Nanobody design against a bacterial archease domain-containing protein

Target sequence: MKFQYFPHTADIRMKVEGSSFMEIMVAGILGMANILKEDICNSEDSFEIKSNIVLKATDQTCLLIDFLSEVLSHSYLEKSIYCKVNFIKLTATDIIADIYGKKTIGFDEEIKAVTYHEAEVVKTNGNTWETFIIFDI

Starting nanobody, numbered sequentially along the chain: EVQLVESGGGLVQPGGSLRLSCAASGGTISTDLMGWFRQAPGKEREFVAAIDWSGGFTAYADSVKGRFTISADNSKNTAYLQMNSLKPEDTAVYYCAKINVRSDDDWGQGTLVTVSS

Computed backbone of the complex, before any changes:
């Protein structure tokens, strides 16, 4: 009887783009949901699960990562995947939002963390917002 | 760690008013995001109102806009929720919270508000 460890990379590198910071937040939610369970957010079904998110962070990059981390935490706590967000308030440093999702029996992939690695929310050419988001699997 | 203690809950008739207080100790609230939340029996906790001194804004859930007002007094280290035109659907346990950067939020134990004739 024996066991053996192999080195591996357990990350998913996602790029999100949009015309606003709000669109970046929505793209982040949808992209994360698709990792957890492919195509779960593609239906027009009603969402039976609702949770509140209230956060404060030091800048937009931290706010995005903290937001996605909090949504992920809710997904594990409620055994659910969130597909829709209603922003009550969104600034560069504060978010108050409702998130809506669906119960699920399991996840296709588990996410251990939403990392700050390579994350930098930027506005390019005056019209496009973008960042990379790295998930630790 | 900040300790938060809510007070001011009670029984009130529809159309009445109450003022909730959230006294903080072990820290200050002057630069933080403070919120009020409520949980009715058998329901999920929901957002009610928030105030952010650093950004100079307030925010309210649609269900309470125009009826509730959040404020704070830094000299007393206390946040307030003025609740006017109360309705039976406002019946809940009300919690205050200090929303922290890079740490767990601080929550009070809650104060019961019952709106009933």
């Amino acid at each position: 009887m024996k066991f053996q460890y192999f080195p591996h990379t357990a990350d998913i590198r996602m790029k999100v783009e949009g015309s606003s910071f709000m669109e970046i937040m929505v793209a982040g939610i949808l992209g994360m949901a698709n990792i957890l369970k492919e195509d779960i957010c593609n239906s027009e079904d009603s969402f039976e699960i609702k949770s509140n998110i209230v956060l404060k962070a030091t800048d937009q990059t931290c706010l995005l990562i903290d937001f996605l981390s909090e949504v992920l935490s809710h997904s594990y706590l409620e055994k659910s995947i969130y597909c829709k967000v209603n922003f009550i308030k969104l600034t560069a440093t504060d978010i108050i939002a409702d998130i809506y999702g669906k119960k699920t029996i399991g996840f296709d992939e588990e996410i251990k963390a939403v990392t700050y690695h390579e994350a930098e929310v930027v506005k390019t050419n005056g019209n496009t917002w973008e960042t990379f988001i790295i998930f630790d699997i | 760690e900040v300790q938060l203690v809510e007070s001011g809950g009670g029984l009130v008739q529809p159309g009445g008013s109450l003022r909730l207080s959230c006294a903080a100790s072990g820290g200050t609230i002057s630069t933080d995001l403070m919120g009020w939340f409520r949980q009715a029996p058998g329901k999920e906790r929901e957002f009610v109102a928030a105030i952010d001194w650093s950004g100079g804004f307030t925010a309210y859930a649609d269900s309470v806009k125009g009826r509730f007002t959040i404020s704070a007094d830094n000299s007393k280290n206390t946040a307030y929720l003025q609740m006017n035109s109360l309705k039976p659907e406002d019946t809940a346990v009300y919690y205050c919270a200090k929303i922290n950067v890079r740490s767990d939020d601080d929550w009070g134990q809650g104060t019961l508000v019952t709106v009933s004739s």

The structures and binding effects described here were all computed, so they are informed guesses rather than measurements.

The first candidate put proline in place of the binder's Leu33 in CDR1, leucine in place of Asp52 in CDR2 and arginine in place of Ser103 in CDR3. Leu33 had grazed the target's Val54, Leu55 and Lys56, and Ser103 had no lasting contact. Asp52 had formed a salt bridge with the target's Lys56 while lying near its like-charged Asp94. The candidate was a poorer predicted binder than the start, with no reliable placement on the target. Losing the salt bridge may have mattered, but the effects could not be separated.

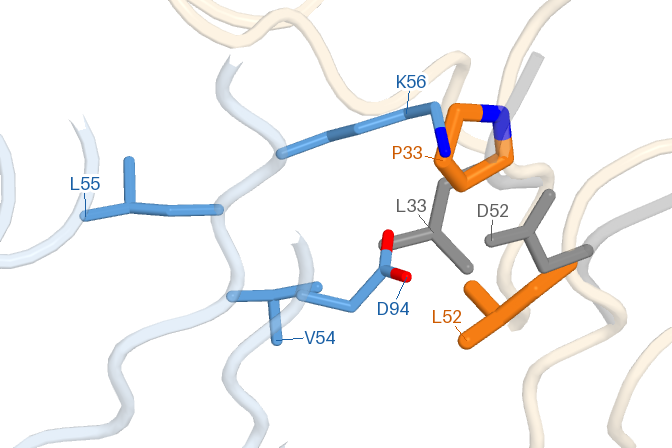
Leu52 and Pro33, superposed near target Val54, Leu55, Lys56 and Asp94, with old side chains gray, new ones orange and target residues blue. Throughout, dashed lines are the polar contacts of just the one model drawn; the text goes by what most predictions agree on, which may be fewer bonds.

The second candidate had lysine in place of Asp52, with tryptophan in place of Ile99 and glutamine in place of Val101 in CDR3. Ile99 had packed against the target's Val54 and Leu55, and Val101 against its Lys56 and Ala57. These substitutions were predicted to impair binding, and the pose became uncertain. A positive charge facing the target's Lys56, or bulk and polarity in a compact hydrophobic contact, could each have contributed.

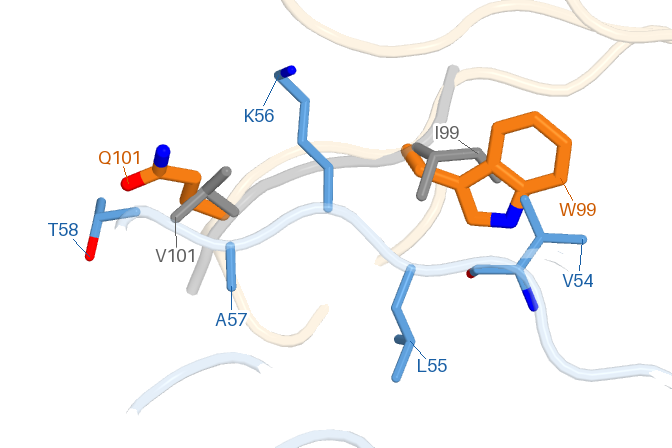
Gln101 and Trp99, superposed beside target residues Val54 through Thr58.

Next came glutamine in place of Thr31 in CDR1, aspartate in place of Gly55 in CDR2 and arginine in place of Ser103. Of the old residues, only Thr31 had kept any contact, lightly with the target's Lys56. The combination was predicted to be beneficial and became the running best. Arg103 lay against the target's Leu55, Ser69 and Glu70, making a salt bridge to Glu70 and a hydrogen bond to Ser73. Asp55 paired with the target's Lys89, as Asp52 now did too, while Gln31 still only brushed Lys56. Elsewhere the binder's Leu33 settled on Val54 and its Val101 reached Thr58, although its Phe47 left Ile88. The gain probably came from giving two idle positions charges complementary to the target.

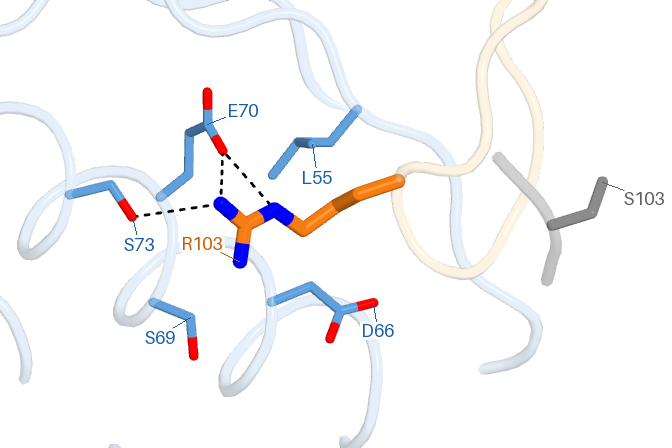
Arginine in place of Ser103, superposed near target Leu55, Asp66, Ser69, Glu70 and Ser73.

On this new background, the fourth candidate carried only proline in place of Leu33, which had rested on the target's Val54. It was a far poorer predicted binder and had no dependable pose. In this setting, the loop may have needed leucine's hydrophobic contact or been unable to accommodate proline's constrained backbone.

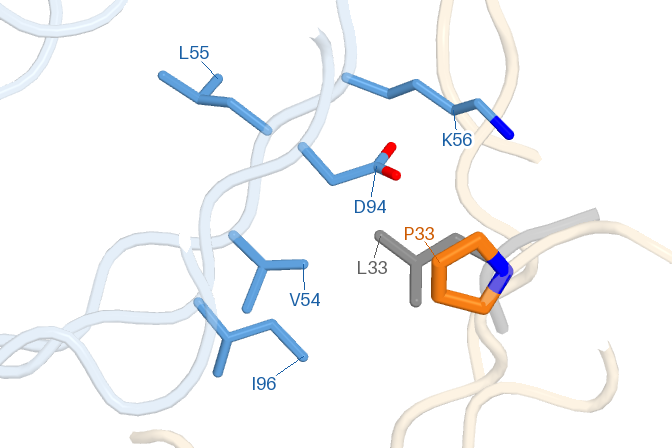
Proline in place of Leu33, with target Val54, Leu55, Lys56, Asp94 and Ile96.

The fifth combined leucine in place of Asp52, the partner of the target's Lys89, with lysine in place of Arg103, which had bonded to Glu70 and Ser73. The pair was predicted to be deleterious. Leu52 only skimmed the target's Lys56, Lys89 and Asp94, and Lys103 held no persistent contact. Positive charge alone seemed insufficient at 103, perhaps because lysine lacks arginine's reach and its flat guanidinium group, which can donate hydrogen bonds in several directions.

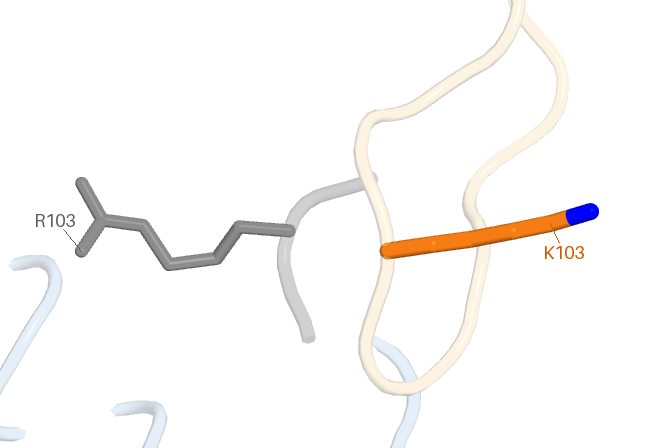
Lysine in place of Arg103 in a superposition, with no target residue near enough to be drawn.

In the sixth, isoleucine stood in place of Ala59, a CDR2 residue in light contact with the target's Ile88 and Ile96. Predicted binding was greatly impaired, and the complex could not be modelled with confidence. The neighborhood was hydrophobic, but it may have had no room for a larger, branched side chain.

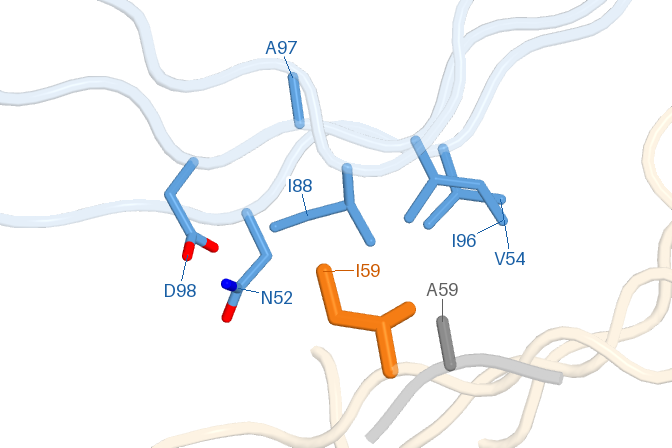
Isoleucine in place of Ala59, near target Asn52, Val54, Ile88 and Ile96.

Tyrosine in place of Ile99 altered the residue that sat on the target's Val54 and Leu55. This seventh candidate was a much poorer predicted binder, lacking a credible pose. Together with the earlier tryptophan, it suggested that this patch of strand suited a compact aliphatic side chain more than an aromatic ring.

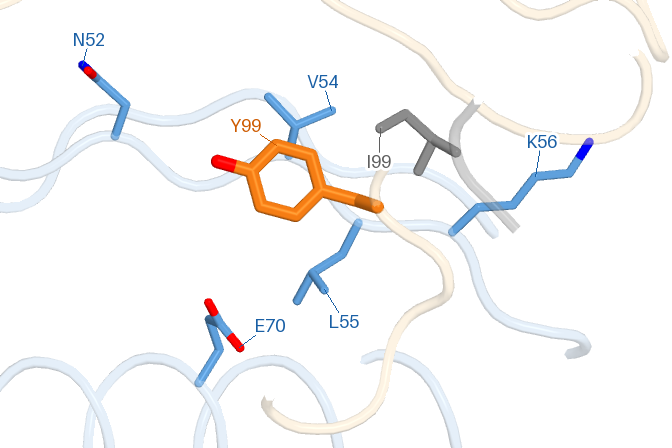
Tyrosine in place of Ile99, near target Asn52, Val54, Leu55, Lys56 and Glu70.

The eighth candidate had valine in place of Leu33, which touched the target's Val54, and glutamate in place of Asp52, which paired with Lys89 close to Asp94. Conservative as both were, they were predicted to be strongly deleterious, and the binder's placement became doubtful. Valine may have fallen short of Val54, or glutamate may have pushed its charge toward Asp94.

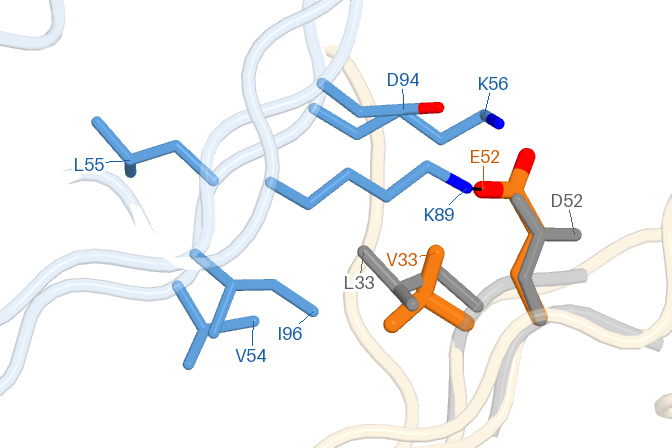
Glu52 and Val33, with target Val54, Leu55, Lys56, Lys89, Asp94 and Ile96.

The ninth put arginine in place of Asp32 in CDR1 and lysine in place of Arg102 in CDR3. Both old residues had grazed the target's Lys56, and Arg102 also its Asp66. The result was a far poorer predicted binder with no trustworthy pose. Such faint contacts explained little, although reversing a negative charge beside Lys56 could have caused repulsion.

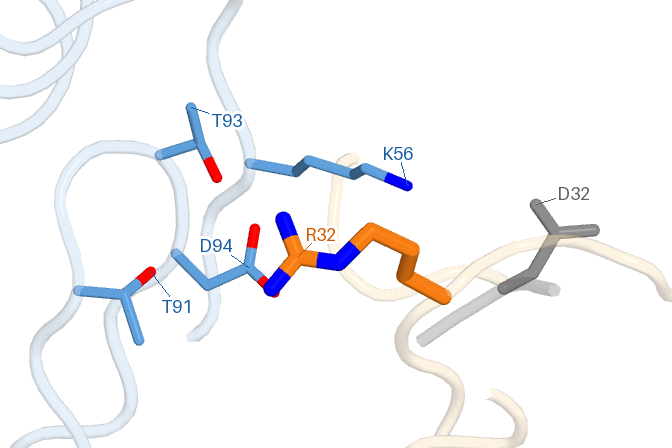
Arginine in place of Asp32, superposed near target Lys56, Thr91, Thr93 and Asp94.

The tenth carried asparagine in place of Asp52, tyrosine in place of Asn100 in CDR3 and leucine in place of Arg103. Asn100 had merely brushed the target's Lys56, whereas the other two had formed salt bridges with Lys89 and Glu70. The substitutions were predicted to impair binding severely, and no convincing complex emerged. Both charged partners were gone, and the tyrosine may have added crowding.

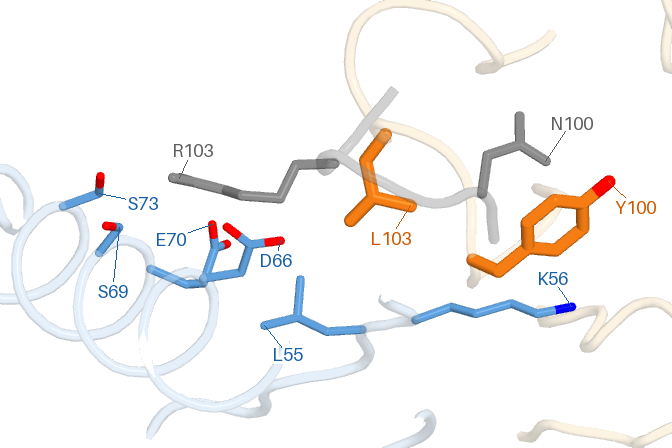
Leu103 and Tyr100, superposed near target Leu55, Lys56, Asp66, Ser69, Glu70 and Ser73.

The eleventh paired leucine in place of Arg103 with proline in place of Ala50, a CDR2 residue just within reach of the target's Ile96. It too was predicted to be highly deleterious, leaving the pose unresolved. Leucine could not reproduce arginine's bonds to the target's Glu70 and Ser73, and proline may have disturbed the binder's own strand.

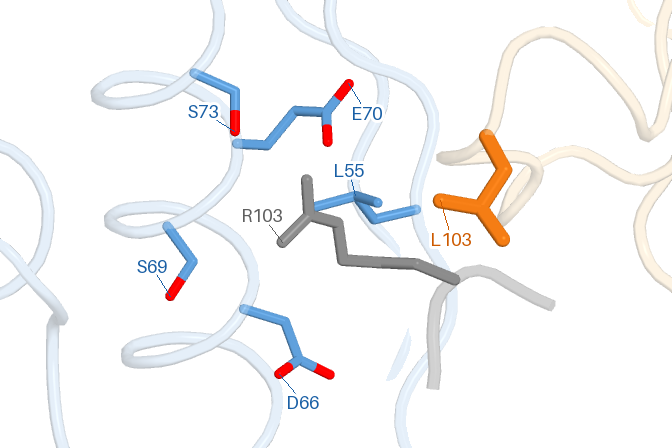
Leucine in place of Arg103, superposed near target Leu55, Asp66, Ser69, Glu70 and Ser73.

The twelfth had tyrosine in place of Leu33, tryptophan in place of Phe57 in CDR2 and glutamate in place of Arg103. The old residues had contacted the target's Val54, Lys89 and the region around Glu70, respectively. This was a much poorer predicted binder, again without a reliable pose. Glutamate would be expected to repel Glu70, though the enlarged side chains could also have been responsible.

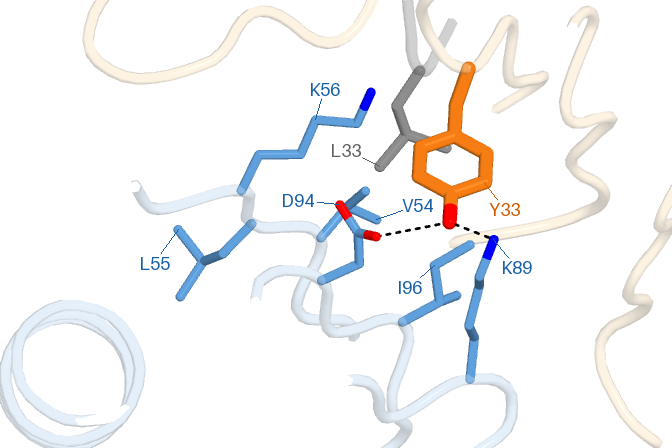
Tyrosine in place of Leu33, with target Val54, Leu55, Lys56, Lys89, Asp94 and Ile96.

The thirteenth combined leucine in place of Asp52 with valine in place of Asp105 in CDR3. Asp52 had bridged to the target's Lys89 near Asp94, and Asp105 had no regular contact. The substitutions were predicted to improve binding, and both passed into the running best. Leu52 packed against Lys89 and Asp94, while Val105 stayed clear of the target. The binder's Phe57 and Ala59 closed onto Ile96, its framework Phe37 left Val54, and its Glu44 was no longer near the like-charged Glu78. Leucine plausibly relieved repulsion from Asp94 while Asp55 remained available to pair with Lys89. Unlike the fifth candidate, this one retained Arg103, although a contribution from Val105 could not be excluded.

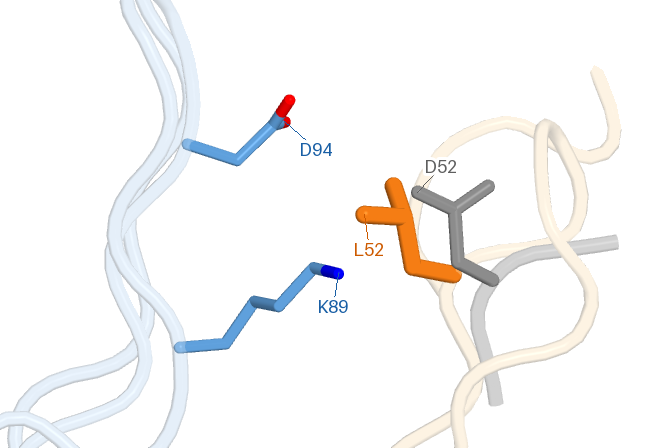
Leucine in place of Asp52, beside target Lys89 and Asp94.

The fourteenth candidate added proline in place of Leu33, the residue on the target's Val54. It was a better predicted binder and became the running best. Pro33 packed against the target's Lys56, and the binder's Leu52 reached Ile96, although Val101 lost Thr58 and Glu44 came near Glu78 again. The same substitution had fared badly before Leu52 and Val105 were present, so proline's fit probably depended on its surroundings. Even Pro33, Leu52 and Arg103 together had not sufficed in the first candidate, which lacked Gln31, Asp55 and Val105.

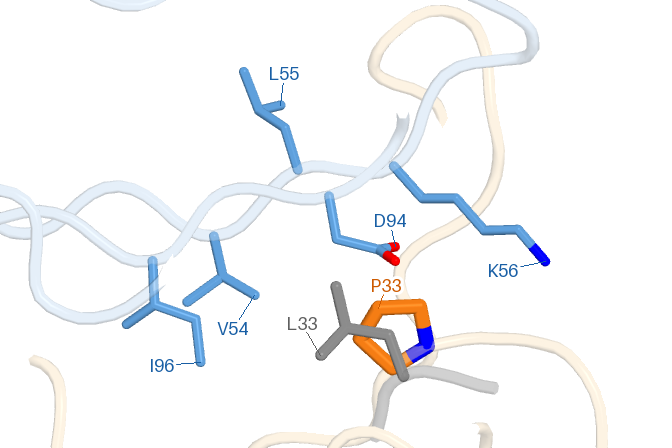
Proline in place of Leu33, with target Val54, Leu55, Lys56, Asp94 and Ile96.

The fifteenth put phenylalanine in place of Gln31 and glycine in place of Arg103. Gln31 by then made a backbone hydrogen bond with the target's Lys56, and Arg103 lay against Asp66 and Ser69 while bonding to Glu70 and Ser73. The pair was predicted to be strongly deleterious, with no confident placement. Stripping the side chain from 103 was the likelier cause, but Phe31 was never tested alone.

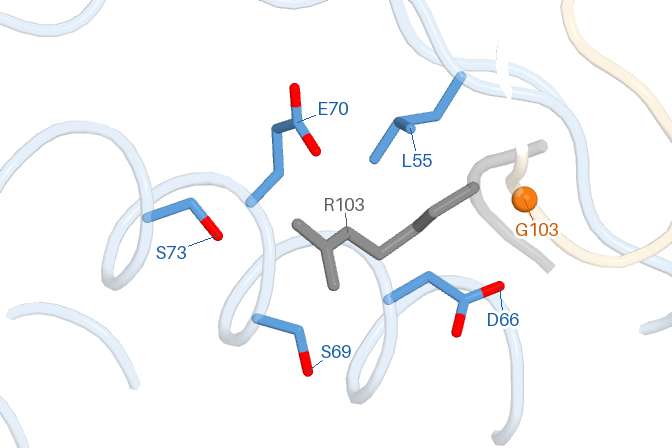
Glycine in place of Arg103, superposed near target Leu55, Asp66, Ser69, Glu70 and Ser73.

The best design overall was the fourteenth candidate, a far better predicted binder than the start, with a confidently modelled interface. It carried Gln31, Pro33, Leu52, Asp55, Arg103 and Val105.

Final sequence: EVQLVESGGGLVQPGGSLRLSCAASGGTISQDPMGWFRQAPGKEREFVAAILWSDGFTAYADSVKGRFTISADNSKNTAYLQMNSLKPEDTAVYYCAKINVRRDVDWGQGTLVTVSS

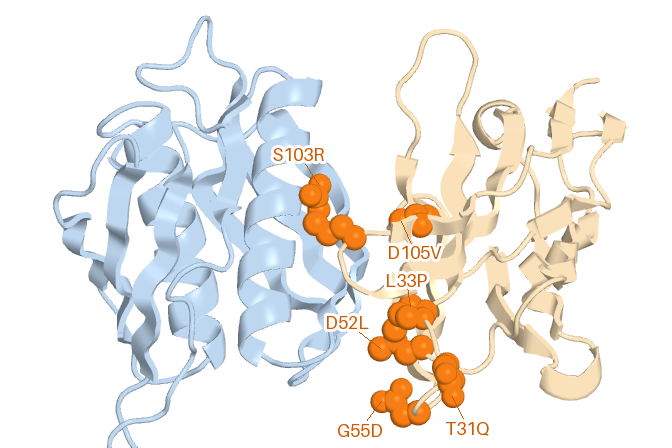
The final complex, with the target pale blue, the binder pale orange and side chains that differ from the start as orange spheres.

The predictions favored a binder that covered the target's exposed strands with hydrophobic side chains and matched the charges around them. The binder's Ile99 and Val101 covered the target's Val54 through Ala57, and Phe47 lay on Asn52 and Val54. Leu52, Phe57 and a small Ala59 gathered around the target's Ile96, with Phe57 also reaching Ile88 and Lys89. The binder's Asp32, Asp55 and Asp62 met the target's Lys56, Lys89 and Lys50, respectively, while Gln31 and Pro33 also engaged Lys56 and Arg102 rested on Tyr116. Arginine was favored at 103, facing the target's Glu70 and Ser73, since every candidate that replaced it lost ground, though always alongside other substitutions.

The predictions argued against aromatic bulk at 99, isoleucine at 59 and, less directly, positive charge facing the target's Lys56. They favored leucine at 52 only in the company of Asp55, Arg103 and Val105, among others, and proline at 33 only once that set was in place.